Engineer: The target is a DUF2769 domain-containing protein from a Candidatus Lokiarchaeota archaeon, possibly just one domain of it: MMKPMKNMGGMKPPADWPKAVTLKCQKCGATQAAPMHCGKPMAVRKVDGKDMLTCWMGPGCGKAEIPLHHDLPMRAA

The starting antibody Fv is: VH: QVQLQESGAELMKPGASVKLSCKTSGYTFTNYYMEWLKQRPGHGLEWVGEILAGYRLIKYNEKFKGRATFTADTSSNMAYMQLSSLTTEDSAIYYCARIGIDREIPMDYWGQGTSVTVSS VL: DIVMTQSPSSLSVSAGEKVTLSCKSSQSLLNDDNGTNLLAWYQQKPGQAPKLLIYGASTRYSGVPDRFTGSGSGTDFTLTISSVQAEDLAVYYCQNYFIPPYTFGAGTKLELK

The two are predicted to dock like this:
Amino acid sequence: MMKPMKNMGGMKPPADWPKAVTLKCQKCGATQAAPMHCGKPMAVRKVDGKDMLTCWMGPGCGKAEIPLHHDLPMRAA
Amino acid sequence: QVQLQESGAELMKPGASVKLSCKTSGYTFTNYYMEWLKQRPGHGLEWVGEILAGYRLIKYNEKFKGRATFTADTSSNMAYMQLSSLTTEDSAIYYCARIGIDREIPMDYWGQGTSVTVSS
Amino acid sequence: DIVMTQSPSSLSVSAGEKVTLSCKSSQSLLNDDNGTNLLAWYQQKPGQAPKLLIYGASTRYSGVPDRFTGSGSGTDFTLTISSVQAEDLAVYYCQNYFIPPYTFGAGTKLELK
């Protein structure tokens, strides 16, 4: 089955897509929830070799920079 | 007190660009999406798109892609929408509104609206 | 795009009457991760911005009178006003806030006789 270029409607999330994503400061341990996008939390994935928060429908649907806390990128816990 | 204060009315000519502002106070700006809505008389409400400034996350309604541009200034708690290549169909009231990053409660606070009139 | 269809388009009633407004979505608004329907109802009075009434299909926003009740799931949703008051004159909109674009219904205009 050929993959459509742009139509993301009716896609099913990957089976391993997390139900919740928590970002944690590498220095102090403070936490915050990742943004919700298209009904699921955004999760950290590689986009052009860079770690980014990504919508489950793909980076074309939504991608975001991982915020800094104490001058370090937060990490998914 | 949560407040969203929009810029004043705009009178524009076709083909021009307009930049609308939304000044916020009373909440943590970077924890909320800023939503932009268009309302023409008789046509209801239309979602233009959104920006989550703290994450540089932007989504446009495809109907406005290439013409709408969202920016934000987190130091002044200001959100902006620029709309280019204006036509008379862009005459409307434009609202800003917020939604939290968890999207549990939708648009609970709105600006008062900015009237844009495009005429020859 | 998820199409939101509201009915009726307008309604004229006497104060104290019960009214029921319908909203149907072309796709399910149920988030199966948590069982929440991402459907909102807004009230817009003349010359004002919309105000949030109901979110999650059935949860009243803070300060909303309990005469307003949201119900339904999936694709079929209802807003009920158990005893209409004079101040309820407005247009009522439903909205998809699940999957972008976040579309609105065309609205139901409530008028008092």

Where does it sit?

Analyst: Mostly on the target's loops. VH covers Pro35 to His37 and Cys61 to Glu65, while VL meets Cys38 to Lys40 and Lys19. Numbering is sequential along each chain, and residues without VH or VL are the target's. All structures and binding effects here come from a prediction model, with no laboratory measurement behind them.

Engineer: The first variant is VH R103F/VL F98M. VH Arg103 rests on Met36, and VL Phe98 on Gly39. Is that bad news for binding?

Analyst: No, good news: predicted binding rises, making this the current lead. VH Phe103 stays against Met36, and VL Met98 forms a backbone-to-backbone hydrogen bond with Gly39. Methionine plausibly prefers a nonpolar neighbour to a charged one, though either replacement could be responsible.

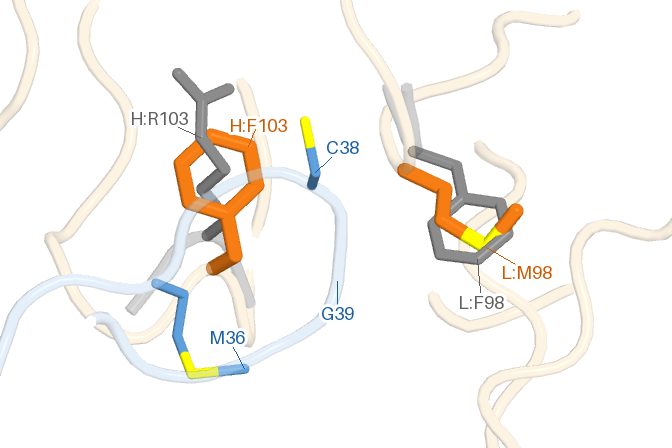
VH R103F/VL F98M near Met36, Cys38 and Gly39, with old side chains gray, new ones orange and target residues blue. Each close-up shows one of several predicted models, with close polar atoms joined by dashes; the text counts only contacts that most of the models share.

Engineer: In CDR-L3, VL Ile99 has no steady contact and VL Pro100 touches Cys38. What's your best estimate for VL I99F/P100R?

Analyst: It weakens binding, by this estimate. The model cannot place the variant reliably, so contacts offer no explanation. Losing proline's rigidity may unsettle the loop.

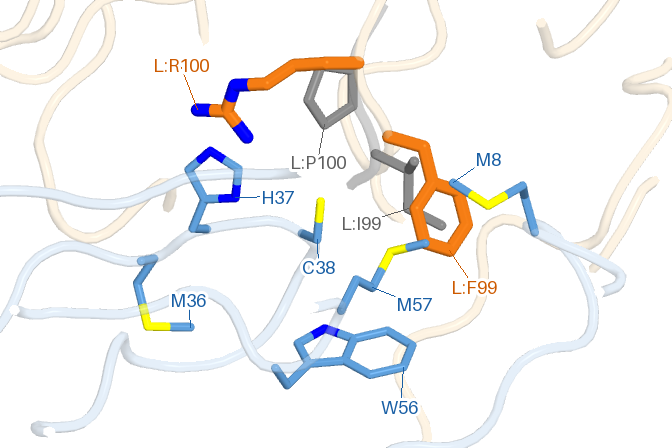
VL I99F/P100R with Met36, His37, Cys38 and Trp56.

Engineer: VH Tyr55 hydrogen-bonds to Gln32, lies against Pro35, Leu53 and Pro67, and pairs backbones with Glu65. VL Ile99 still lacks a steady partner. Tell me if VH Y55V/VL I99M compromises binding.

Analyst: Yes, predicted binding is compromised. VL Met99 reaches Cys38 and VL Asp33 gains a salt bridge to Lys19, but VH Val55 touches only Ala64 and Glu65. Valine is probably too short for the hydrophobic patch the ring covers.

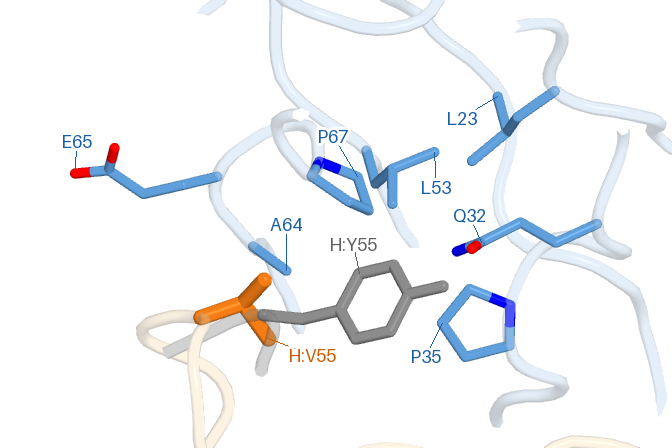
VH Y55V with Gln32, Pro35, Leu53, Ala64, Glu65 and Pro67.

Engineer: VH Y55L/VL D33S replaces that same tyrosine, plus an aspartate that touches Lys19 and salt-bridges Lys40. Real talk, is it bad news?

Analyst: Yes, predicted binding suffers, and no dependable placement emerges. Losing the ring, the negative charge or both could be the cause.

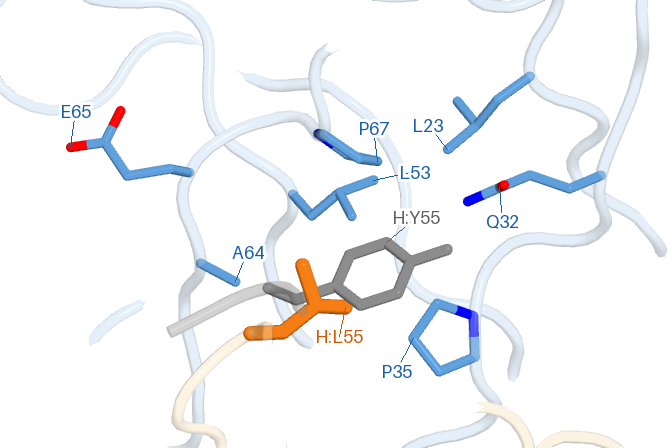
VH Y55L with Gln32, Pro35, Leu53 and Pro67.

Engineer: VL Asn31 hydrogen-bonds to the Gly39 backbone. Would you estimate that VL N31Y strengthens, weakens or preserves binding?

Analyst: Weakens, by this estimate. VL Tyr31 merely leans on Gly39, and both VL Asp32 and VL Asp33 lose their salt bridges to Lys40. The bulky ring seems to push CDR-L1's acidic residues away from that lysine.

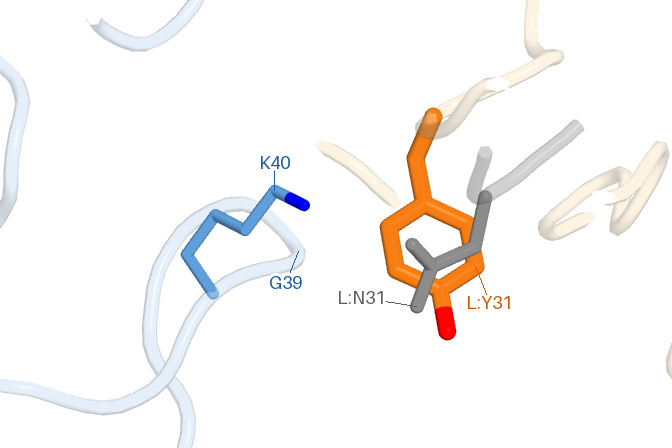
VL N31Y beside Gly39 and Lys40.

Engineer: VH Tyr33, in CDR-H1, hydrogen-bonds to the Met36 backbone. Tell me if VH Y33E compromises binding.

Analyst: Yes, severely in the prediction, and the model finds no arrangement it trusts. Glutamate is shorter, normally cannot donate a hydrogen bond, and would probably bury a charge here.

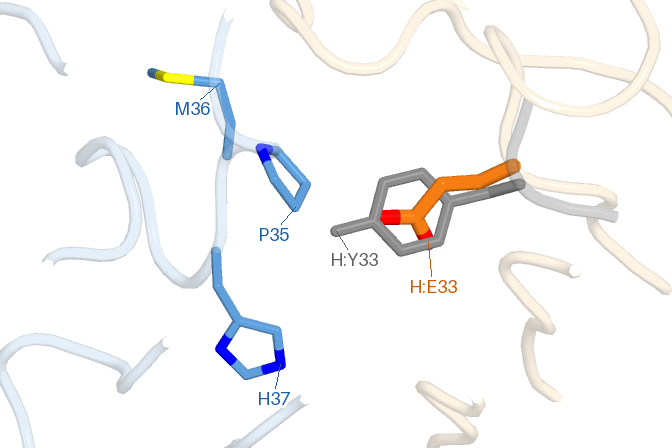
VH Y33E beside Pro35, Met36 and His37.

Engineer: Next is VH Y55F/F103L. VH Tyr55 has its Gln32 hydrogen bond and hydrophobic patch, and VH Phe103 sits on Met36. Bad news for binding?

Analyst: No, good news: modelled binding rises, and this becomes the current lead. VH Phe55 still touches Gln32, Pro35, Leu53 and Pro67 and keeps the Glu65 backbone bond, so the hydroxyl looks dispensable. VH Leu103 holds Met36. Elsewhere VH Tyr33 gains His37, VH Lys59 gains Cys61 and a bond to the Gly60 backbone, and VL Pro100 leaves Cys38. The fit may be closer overall, but neither replacement can take sole credit.

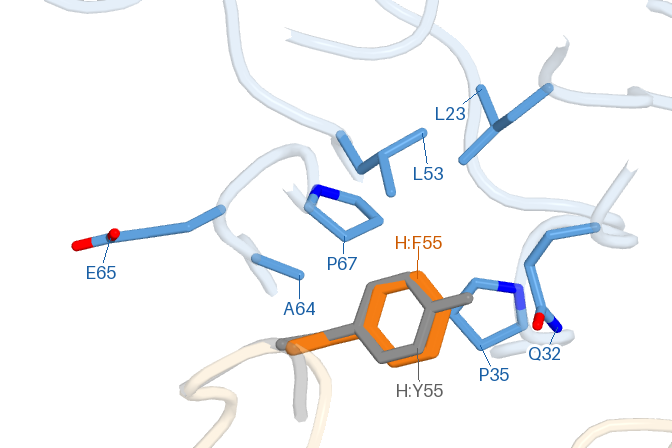
VH Y55F with Gln32, Pro35, Leu53, Glu65 and Pro67.

Engineer: With VH Phe55 now covering that patch, what's your estimate for VH F55L alone?

Analyst: Predicted binding weakens. VH Leu55 retains Pro35 and Pro67 but loses Gln32, Leu53 and the Glu65 backbone bond. VH Arg56 also loses its Glu65 salt bridge. Hydrophobicity alone appears insufficient: a flat ring spans the patch and may position its neighbour too.

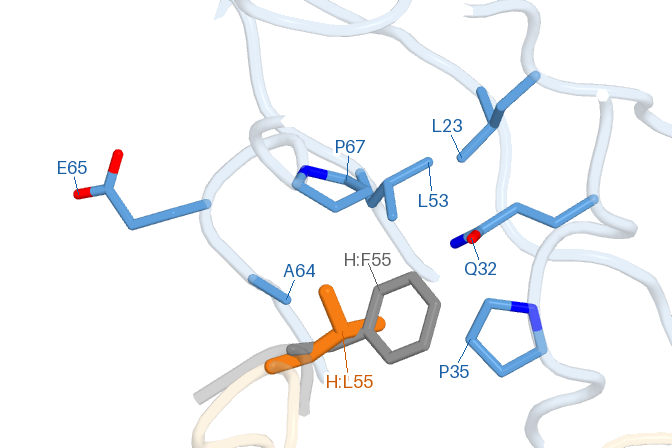
VH F55L with Gln32, Pro35, Leu53, Glu65 and Pro67.

Engineer: VH Leu103 lies against Met36. Tell me if its isomer, through VH L103I, compromises binding.

Analyst: Yes, in the model it does. VH Ile103 still meets Met36, but VH Tyr33 loses His37, and VH Lys59 loses Gly60 and Cys61. Branching closer to the backbone may shift how the whole Fv sits.

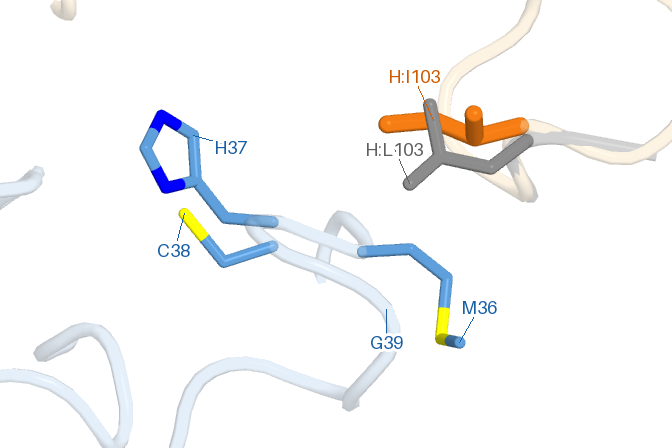
VH L103I with Met36, His37, Cys38 and Gly39.

Engineer: VL M98F restores the starting residue where VL Met98 bonds backbone to backbone with Gly39. Is that bad news?

Analyst: No, it's neutral news: predicted binding is about the same, and the current lead keeps methionine. VL Phe98 trades the bond for contact with Met11, Cys38 and Gly39. This position seems tolerant, hinting that the first gain owes more to replacing VH Arg103.

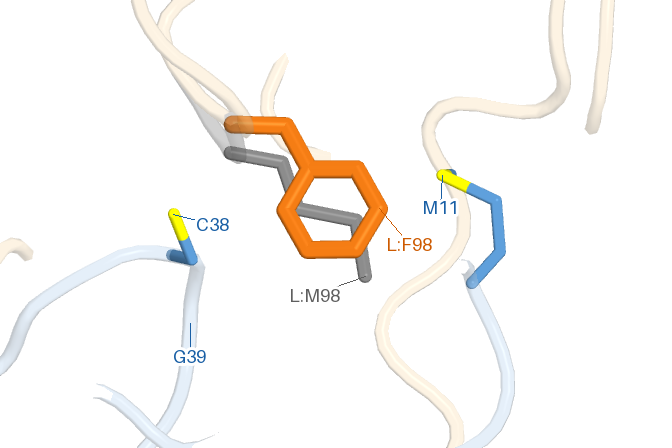
VL M98F with Met11, Cys38 and Gly39.

Engineer: VH Ile101 touches Pro35 and pairs backbones with Met36, while VL Leu38 only grazes Gly39. Your best estimate for VH I101V/VL L38Y?

Analyst: It weakens binding greatly, by this estimate. Yet VH Val101 keeps both interactions and VL Tyr38 settles against Gly39, so the contacts don't explain the drop.

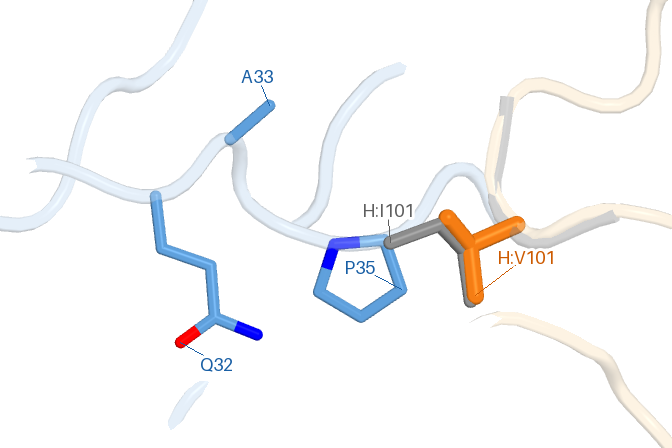
VH I101V with Gln32, Ala33 and Pro35.

Engineer: VH Leu57, in CDR-H2, contacts Met42, Lys63 and Ala64. Tell me if VH L57F compromises binding.

Analyst: It doesn't; it strengthens predicted binding and gives us the current lead. VH Phe57 keeps those partners and adds His37 and Gly62, while VH Lys59 shifts from Gly60 and Cys61 toward His37. The broader ring probably fills the space between the two target loops better.

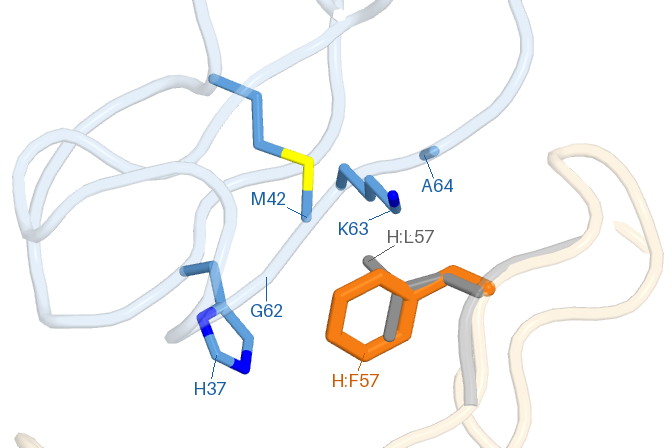
VH L57F among His37, Met42, Gly62, Lys63 and Ala64.

Engineer: VH Glu50 hydrogen-bonds to His37, and VH Leu103 rests on Met36. Real talk, is VH E50T/L103W bad news?

Analyst: Yes, predicted binding suffers badly, with no credible docking. Threonine may fall short of His37, and tryptophan may crowd Met36; this pairing can't separate the two.

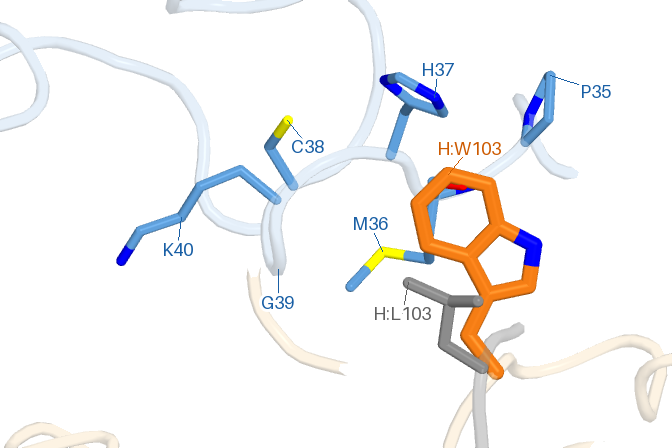
VH L103W with Pro35 through Lys40, the variant laid onto the earlier design's pose.

Engineer: VH Tyr33 now touches His37 besides bonding to the Met36 backbone. Would you expect VH Y33W to strengthen, weaken or preserve binding?

Analyst: Weaken it sharply, by this estimate. VH Trp33 keeps His37 but loses the hydrogen bond. Its larger ring presumably fits poorly and cannot put a donor where tyrosine's hydroxyl sits.

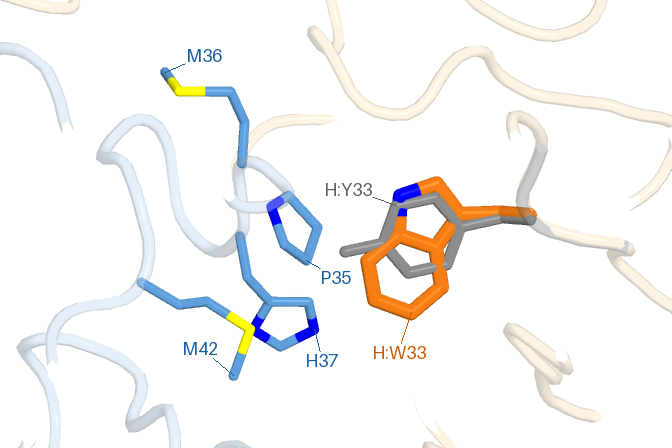
VH Y33W with Pro35, Met36, His37 and Met42.

Engineer: VH Y33F/VL D33Q changes that tyrosine again, along with the aspartate that now salt-bridges Lys19 and Lys40. Tell me if it compromises binding.

Analyst: Yes, computed binding is compromised. VH Phe33 touches Pro35 instead of Met36 and His37. VL Gln33 bonds to the Lys19 backbone and meets Met36, but cannot form salt bridges. Either the missing hydroxyl or the missing charge could account for it.

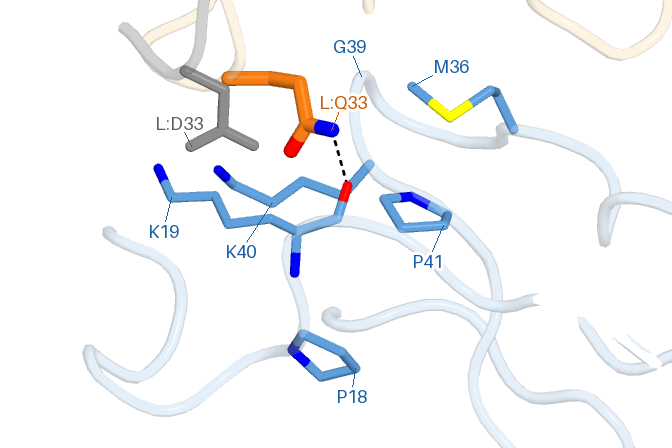
VL D33Q with Lys19, Met36, Gly39 and Lys40.

Engineer: VL Leu38 just brushes Gly39. Is VL L38F bad news?

Analyst: No, it's neutral in the prediction, so leucine stays. VL Phe38 gains fuller contact with Gly39 while VL Asn31 loses its bond there, perhaps an even trade. Since a ring is tolerated, the large drop with VH I101V/VL L38Y may come from the valine or the tyrosine hydroxyl.

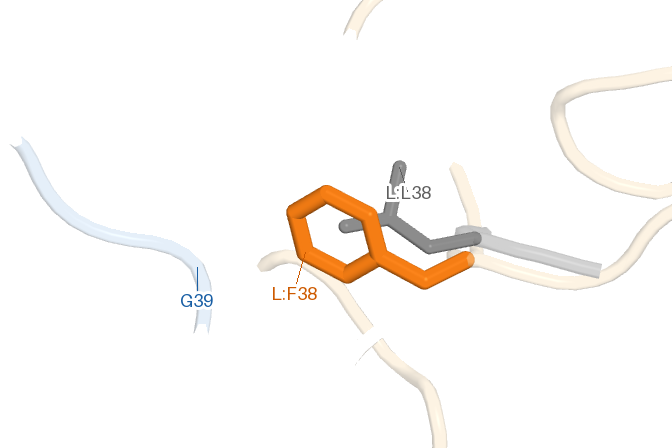
VL L38F beside Gly39.

Engineer: VH Tyr33 still holds Met36 and His37, and VL Met98 now only skims Cys38 and Gly39. What's your estimate for VH Y33F/VL M98F?

Analyst: It weakens predicted binding. VL Phe98 sits against Cys38 and Gly39, but VH Phe33 again has only Pro35, and VH Lys59 leaves His37. Because VL M98F alone is neutral in an earlier lead, the missing hydroxyl is the likelier cause.

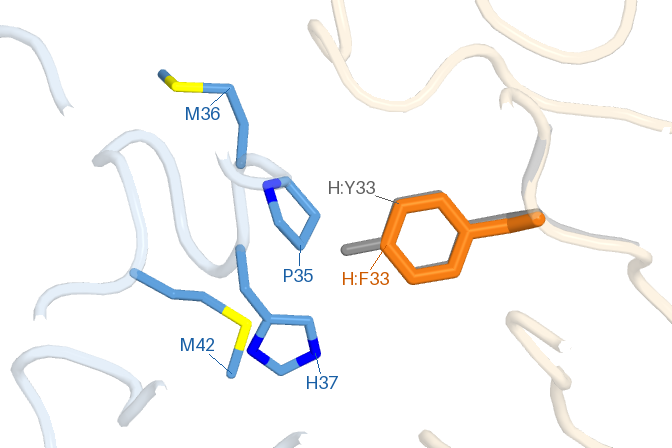
VH Y33F with Pro35, Met36, His37 and Met42.

Engineer: Which design comes out best overall?

Analyst: The current lead, carrying VH Y55F/L57F/R103L and VL F98M relative to the start. It is predicted to bind far better than the starting Fv, though its interface is modelled with only moderate confidence.

Its sequence is: VH: QVQLQESGAELMKPGASVKLSCKTSGYTFTNYYMEWLKQRPGHGLEWVGEILAGFRFIKYNEKFKGRATFTADTSSNMAYMQLSSLTTEDSAIYYCARIGIDLEIPMDYWGQGTSVTVSS VL: DIVMTQSPSSLSVSAGEKVTLSCKSSQSLLNDDNGTNLLAWYQQKPGQAPKLLIYGASTRYSGVPDRFTGSGSGTDFTLTISSVQAEDLAVYYCQNYMIPPYTFGAGTKLELK

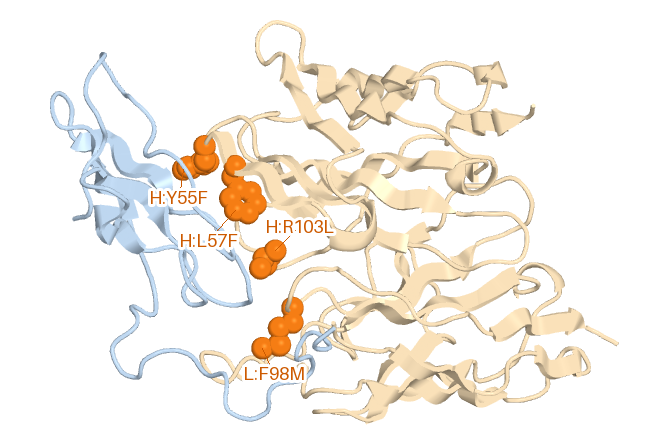
The whole final complex, with the target pale blue, the binder pale orange and side chains that differ from the start as orange spheres.

Engineer: So what does this target want from a binder?

Analyst: The predictions favor a close grip on Pro35 to His37, with tyrosine at VH 33 bonding to the Met36 backbone and leucine at VH 103 against that methionine. They favor aromatic rings at VH 55, over Pro35, Leu53 and Pro67, and at VH 57, between His37 and Ala64, with phenylalanine serving at both. VH Glu50, VH Ile101 and VL Pro100 are worth keeping, although none is replaced on its own.

Around that core, the preferred design pairs opposite charges: VH Arg56 with Glu65, and VL Asp32 and VL Asp33 with Lys40, the latter also reaching Lys19. VL Asn31 suits the Gly39 backbone, while VL 38 and VL 98 allow some hydrophobic variation. The predictions argue against replacing VH Tyr33, putting a smaller aliphatic residue at VH 55, using isoleucine at VH 103, or adding a bulky ring at VL 31.